A nanobody against an XRE family transcriptional regulator from Burkholderiaceae

The binder covers a patch of the target formed by short stretches of helix and the loops that follow them. Much of this surface consists of small hydrophobic residues, with a few charged side chains among them. The target is an XRE family transcriptional regulator from Burkholderiaceae, possibly just one domain of it, and the binder is a nanobody (VHH).

Target sequence: MERHNRCFGRVLRRLRRDMHLSQKDLAVHAGVDRTYISLLELGRRSPTLESIVALAAALKIPLSRLFAELEVEIARDVD

Starting nanobody: QVQLVESGGGVVQTGDSLMLSCTVSGHTYFVFLLGWFRQTPRKQREFVAAIKWSDGSTIYGNSVKGRFTVSRDNAKNMVYLRMNSLKPEDTAVYFCAVRAGLFNNLTNEESYLYWGQGTQVTVSS

Numbering runs sequentially along each chain and follows no antibody scheme. Every structure and every judgment of binding here is computed, and none is measured. At the start, the binder's CDR1 lies against target E50, V53, A57 and L63, while its CDR3 spans target H29, G31 to D33, and A54 to K60. Framework Q1 of the binder hydrogen-bonds to the backbone of target K60. A script picks the mutations, all in the binder, and each variant is built on and compared with the incumbent, the best design so far.

1. Y114F, in CDR3, is expected to leave affinity about the same. The tyrosine rests against target K60, and phenylalanine keeps the ring while dropping the hydroxyl. The hydroxyl may therefore matter little, although the variant cannot be placed reliably enough to confirm that the contact survives. The starting design remains the incumbent.

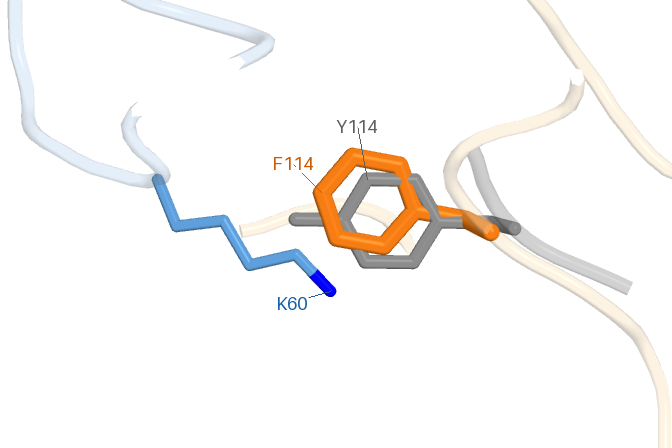
Y114F beside target K60, with the old side chain in gray, the new one in orange and the target's residues in blue. These views use one predicted model apiece and draw its polar contacts as dashes; the text follows the consensus of the predictions, so the two can differ.

2. Together, A100T and G101S in CDR3 are expected to reduce affinity. Binder A100 sits against target A54, and binder G101 grazes target A30, G31 and A54. Both replacements add bulk and a hydroxyl where space is probably tight, but the variant's pose is uncertain and neither can be singled out.

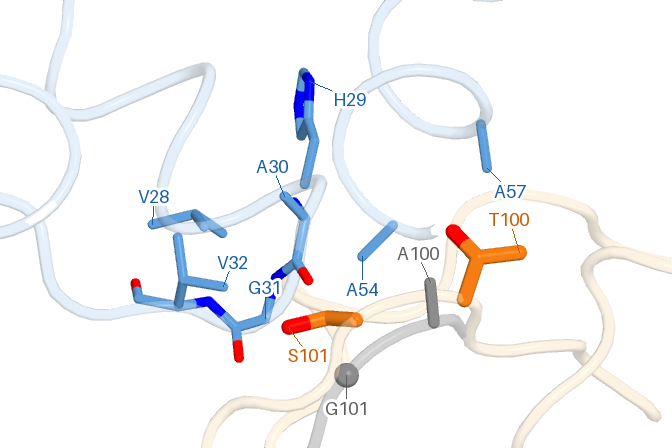
A100T and G101S overlaid on the incumbent's pose, near target A30, G31, A54 and A57.

3. Lower affinity is predicted for G101T with N104L. In the incumbent, both CDR3 positions make only glancing contact, binder N104 with target A27, V28, G31 and V32. No dependable pose emerges for the variant. A branched threonine may fit poorly where glycine was, though the leucine could also be responsible.

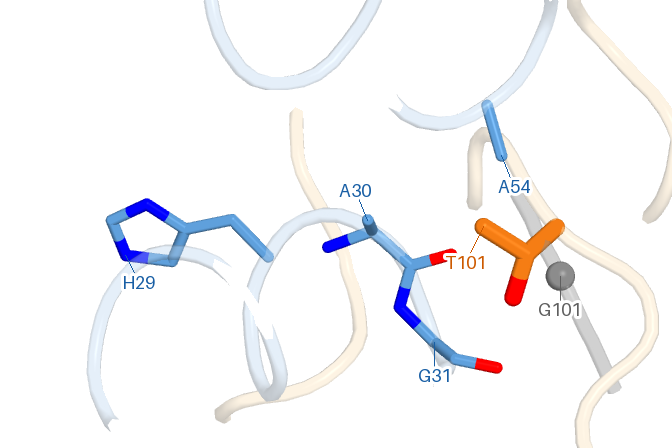
G101T overlaid on the incumbent's pose, near target H29, A30, G31 and A54.

4. Y29N, in CDR1, is expected to reduce affinity. The tyrosine lies on target V53 and L63, a hydrophobic pair well suited to a broad ring. The variant's placement is unclear, but a short, polar asparagine would plausibly leave that patch uncovered.

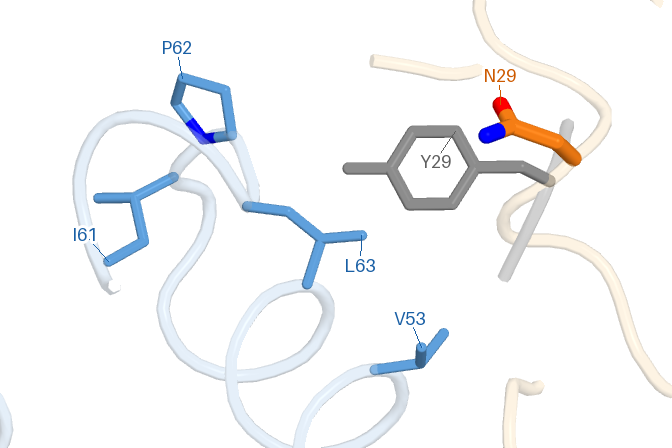
Y29N overlaid on the incumbent's pose, near target V53, I61, P62 and L63.

5. F32K in CDR1 and N108Y in CDR3 are expected to enhance affinity greatly. Binder F32 presses a nonpolar ring against the acidic target E50, whereas lysine forms a salt bridge with it. Binder N108 has no lasting contact, whereas tyrosine reaches target V28. A backbone hydrogen bond also appears between binder G101 and target A30. Either mutation could account for much of the gain, and both pass into the new incumbent.

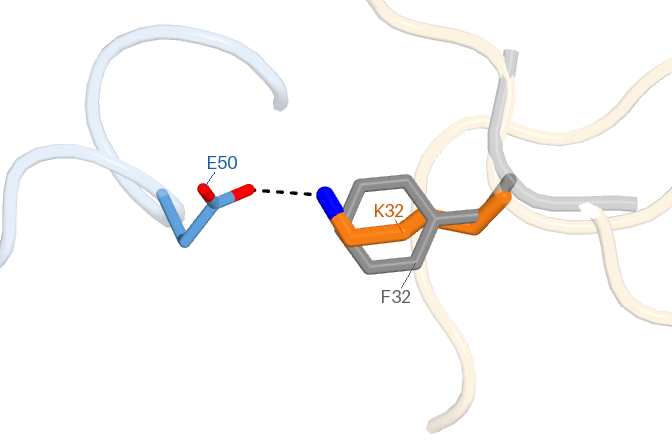
F32K beside target E50.

6. A large drop in affinity is predicted for F103L with S111Y, both in CDR3. Leucine still lies on target G31, V32 and D33 but lacks the backbone hydrogen bond that binder F103 makes to target G31. Tyrosine touches target V28, as the serine already does. Binder G101 loses its bond to target A30 and binder Y108 leaves target V28, suggesting that the loop sits differently.

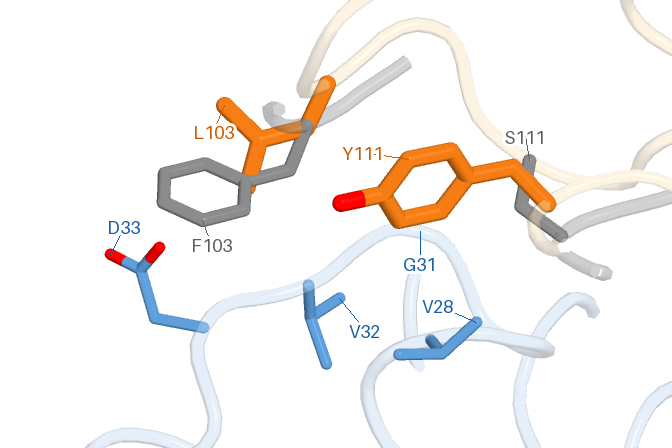
F103L and S111Y with target V28, G31, V32 and D33.

7. The CDR3 pair L102G and L113Q is expected to reduce affinity sharply. In the incumbent, binder L102 bonds backbone to backbone with target G31, and binder L113 nestles against target H29, A57 and A58. The variant has no trustworthy pose. Glycine may loosen the loop, and glutamine puts a polar amide on a largely nonpolar patch.

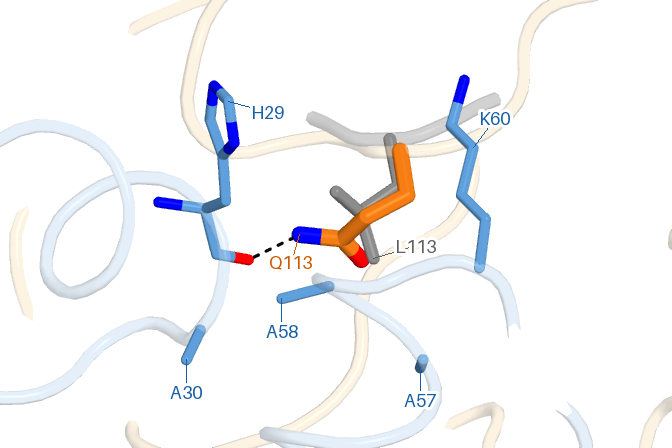
L113Q near target H29, A30, A57, A58 and K60.

8. With L102E and E110M, predicted affinity falls. Glutamate at binder position 102 only brushes target G31, and the backbone hydrogen bond is gone. Methionine, like the glutamate it replaces in CDR3, skims target V28 and H29. The visible loss is at position 102, where the side chain may influence how the backbone lies, but the two mutations are not separated here.

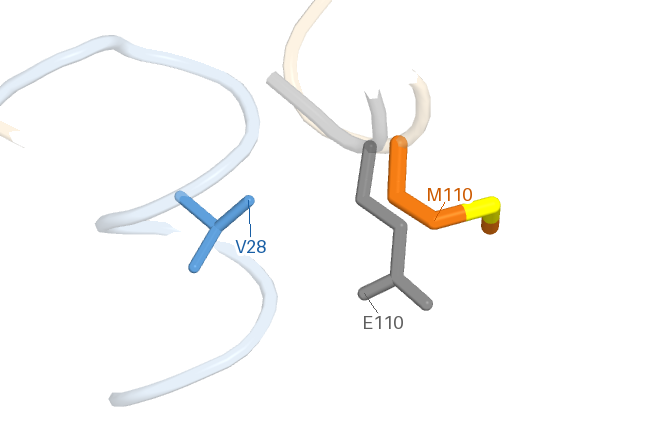
E110M beside target V28.

9. G101F combined with L113T is expected to reduce affinity. Phenylalanine lies over target A30 and G31 without glycine's backbone bond to A30. Threonine touches target A58 and K60 but lets go of H29 and A57, and binder F103 loses its hold on target G31, V32 and D33. New hydrogen bonds, from binder Y29 to the backbone of target L63 and from the backbone of binder E110 to target H29, apparently do not compensate.

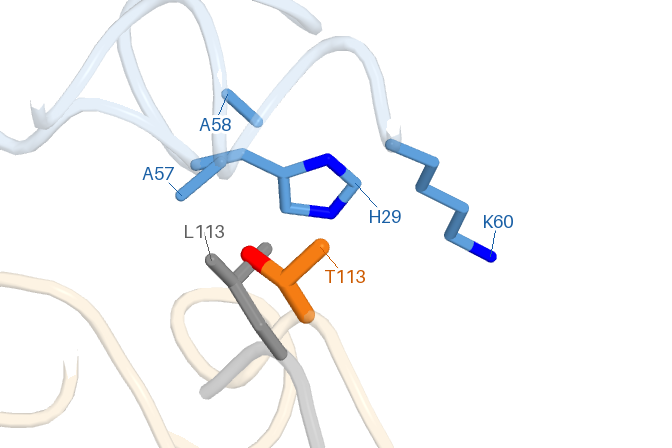
L113T with target H29, A57, A58 and K60.

10. On its own, A100W is expected to reduce affinity severely. The alanine's methyl group meets target A54, and the tryptophan variant cannot be positioned with confidence. Crowding is the likely cause, in keeping with the earlier variant that carried threonine here.

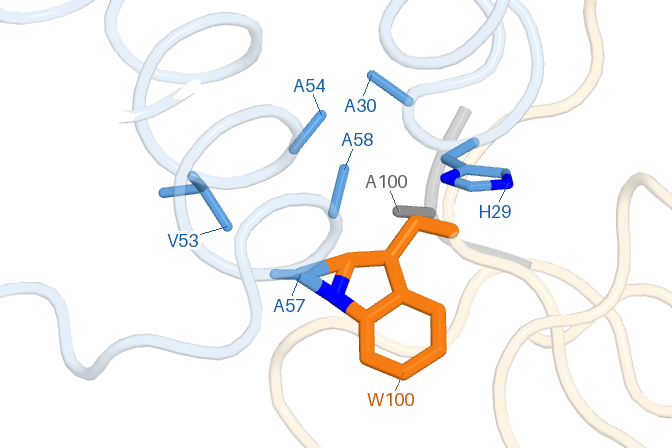
A100W among target H29, A30, V53, A54, A57 and A58.

11. Much weaker binding is predicted for F30H in CDR1 with F103V in CDR3. Binder F30 covers target A57, while binder F103 lies on target V32 and D33 and bonds to the backbone of G31. Histidine is more polar, and valine is shorter and branched near the backbone. Either could disturb the fit, and the variant's pose is too uncertain to tell.

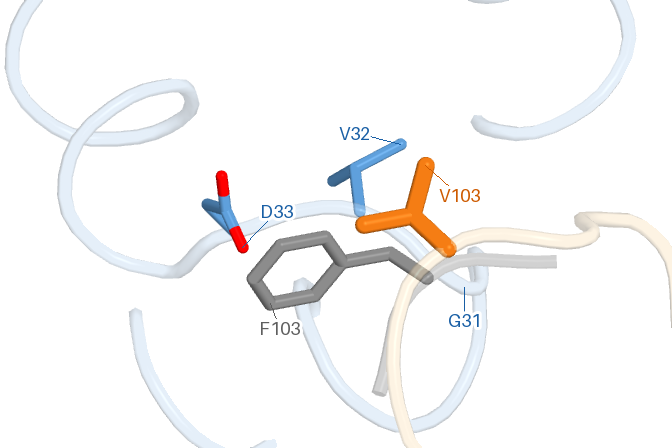
F103V near target G31, V32 and D33.

12. E110L is expected to make little difference to affinity. Glutamate and leucine alike only graze target V28 and H29, so this side chain seems peripheral. That makes L102E the likelier cause of the decline in variant 8. The incumbent keeps its glutamate.

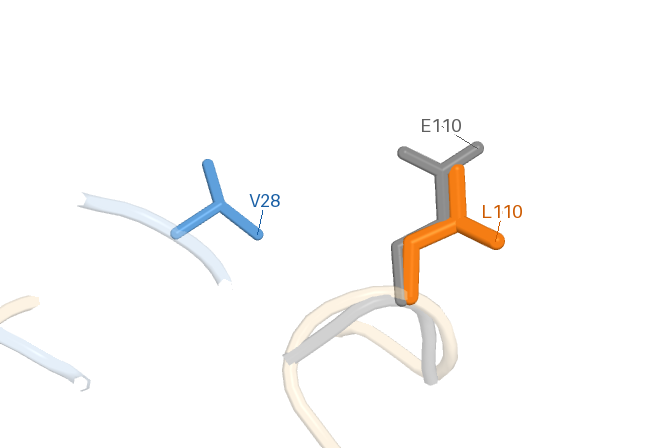
E110L beside target V28.

13. Y29G and Y108F together are expected to reduce affinity. Glycine retains only a faint touch on target V53, where the tyrosine covers both V53 and L63. Phenylalanine at binder position 108 fails to hold the contact with target V28. The first loss echoes Y29N, but the missing hydroxyl at position 108 may contribute too.

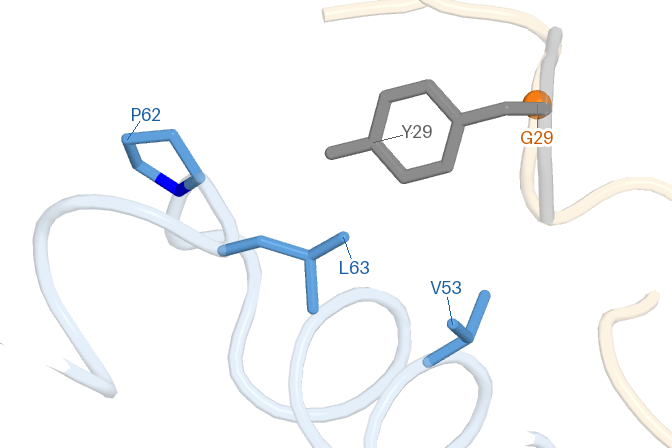
Y29G near target V53, P62 and L63.

14. For Y108L with L113Q, the prediction is a steep loss of affinity. The mutations remove the ring that meets target V28 and the leucine that covers target H29, A57 and A58, and no reliable pose results. L113Q also appears in variant 7, which casts suspicion on glutamine here without isolating it.

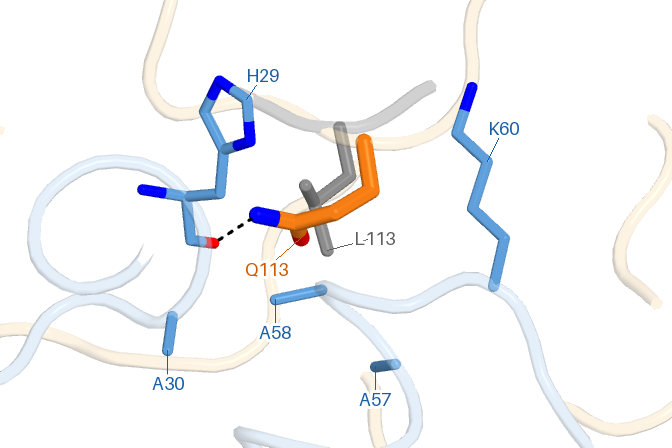
L113Q with target H29, A30, A57, A58 and K60.

15. N104Y, in CDR3, is expected to enhance affinity. The asparagine has no stable contact in the incumbent. Tyrosine spreads over target A27, V28 and G31 and hydrogen-bonds to the backbone of V32, so its ring and polar tip appear to suit this helix end. Binder S111 trades its packing on target V28 for a bond to that residue's backbone, and the backbone of binder L113 gains a bond to target K60. This variant becomes the incumbent.

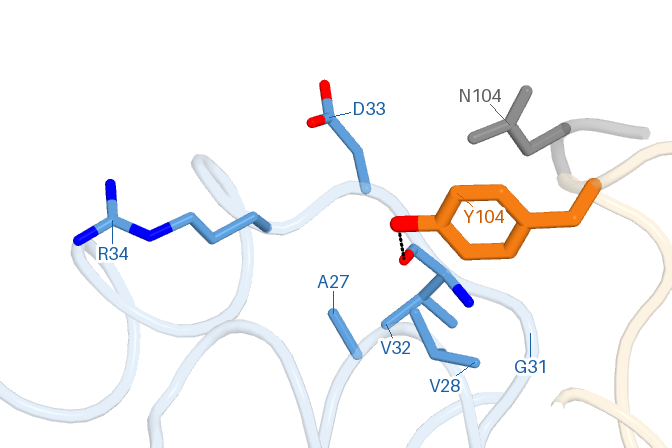
N104Y with target A27, V28, G31, V32, D33 and R34.

16. Y29N paired with Y114M is expected to reduce affinity greatly. Asparagine hardly reaches target V53 and L63, and methionine does not maintain the tyrosine's contact with target K60. Hydrogen bonds from binder G101, S111 and L113 to target A30, V28 and K60, respectively, also disappear. Y29N is already unfavorable alone, so the methionine's share is unclear.

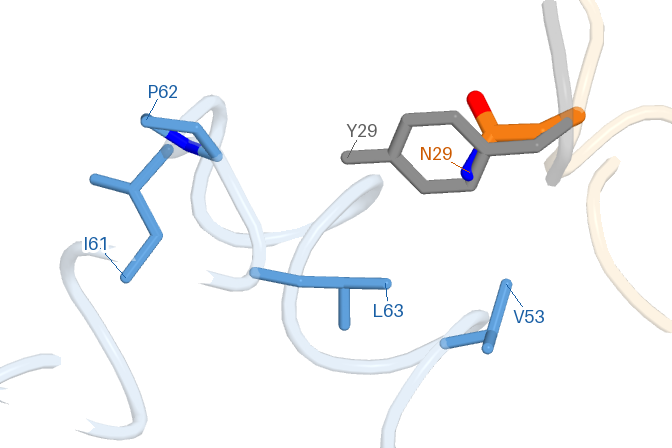
Y29N near target V53, I61, P62 and L63.

17. Higher affinity is predicted for G56N in CDR2 with L113I in CDR3. Binder position 56 has no persistent target contact before or after. Isoleucine keeps the packing on target H29 and A57 and the backbone bond to target K60, but no longer lies on A58. These contacts do not explain the gain. Both mutations are carried forward in the new incumbent.

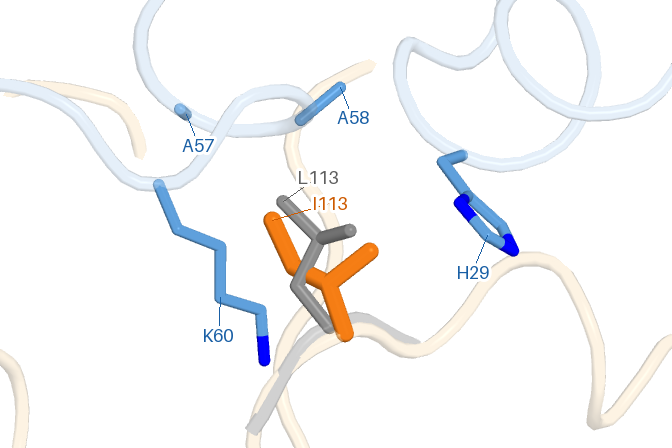
L113I with target H29, A57, A58 and K60.

18. The CDR1 mutations Y29N and F30W are expected to reduce affinity markedly. Asparagine loses target V53 and L63, while tryptophan still covers target A57. Binder G101, L102 and F103 all lose their backbone bonds to target A30 and G31, which suggests that CDR1 helps seat CDR3. Added contacts from binder Y104 to target V32 and from the backbone of binder E110 to target H29 seem insufficient to offset this.

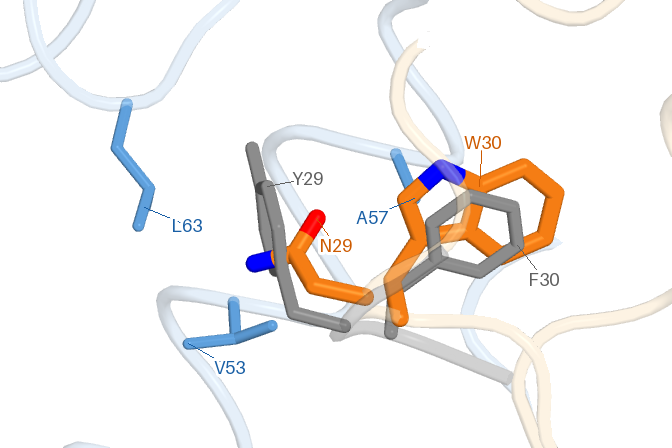
F30W and Y29N with target V53, A57 and L63.

19. K32T alone is expected to cause a large reduction in affinity. Threonine is short and uncharged, and the salt bridge to target E50 vanishes, along with the bonds from binder G101 to target A30 and from binder S111 to target V28. This supports an anchoring role for the lysine introduced in variant 5.

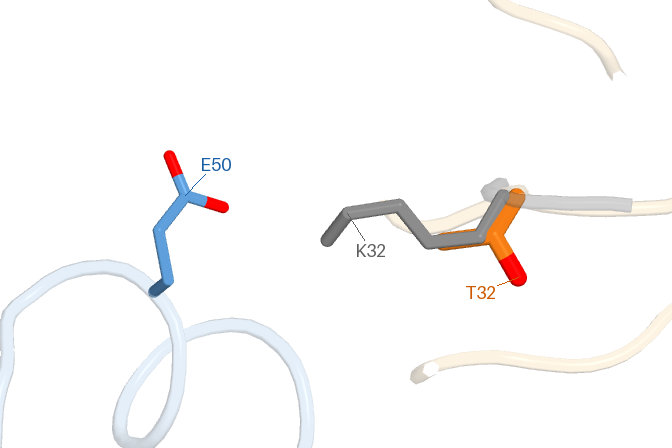
K32T beside target E50.

The best design is variant 17, which carries F32K, G56N, N104Y, N108Y and L113I. It is predicted to bind far more strongly than the starting nanobody, though confidence in its modelled interface is only moderate.

Final nanobody: QVQLVESGGGVVQTGDSLMLSCTVSGHTYFVKLLGWFRQTPRKQREFVAAIKWSDNSTIYGNSVKGRFTVSRDNAKNMVYLRMNSLKPEDTAVYFCAVRAGLFYNLTYEESYIYWGQGTQVTVSS

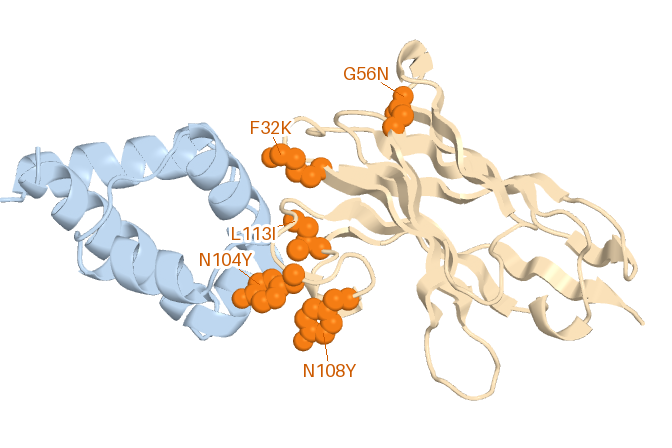
The whole final complex, with the target in pale blue, the binder in pale orange and the side chains that differ from the start as orange spheres.

Against this target, the predictions favor a lysine at binder position 32 to pair with target E50, and a tyrosine at binder position 29 to cover target V53 and L63. These two have the clearest support from single mutations, together with tyrosine at binder position 104, which packs around target A27, V28 and G31 and bonds to the backbone of V32.

They also favor a CDR3 that runs close along the backbone of target A30 and G31, with small residues at binder positions 100 and 101, leucine at 102 and phenylalanine at 103. Evidence from paired mutations points to phenylalanine at binder 30 over target A57, tyrosine at binder 108 on target V28, and isoleucine or leucine at binder 113 against target H29 and A57. Binder position 114, by target K60, accepts either tyrosine or phenylalanine, and position 110 tolerates the loss of its charge.

The changes to avoid, as modelled, are added bulk at binder positions 100 and 101, small or polar side chains at 29 and 113, loss of the positive charge at 32, and anything that pulls the CDR3 backbone away from target A30 and G31.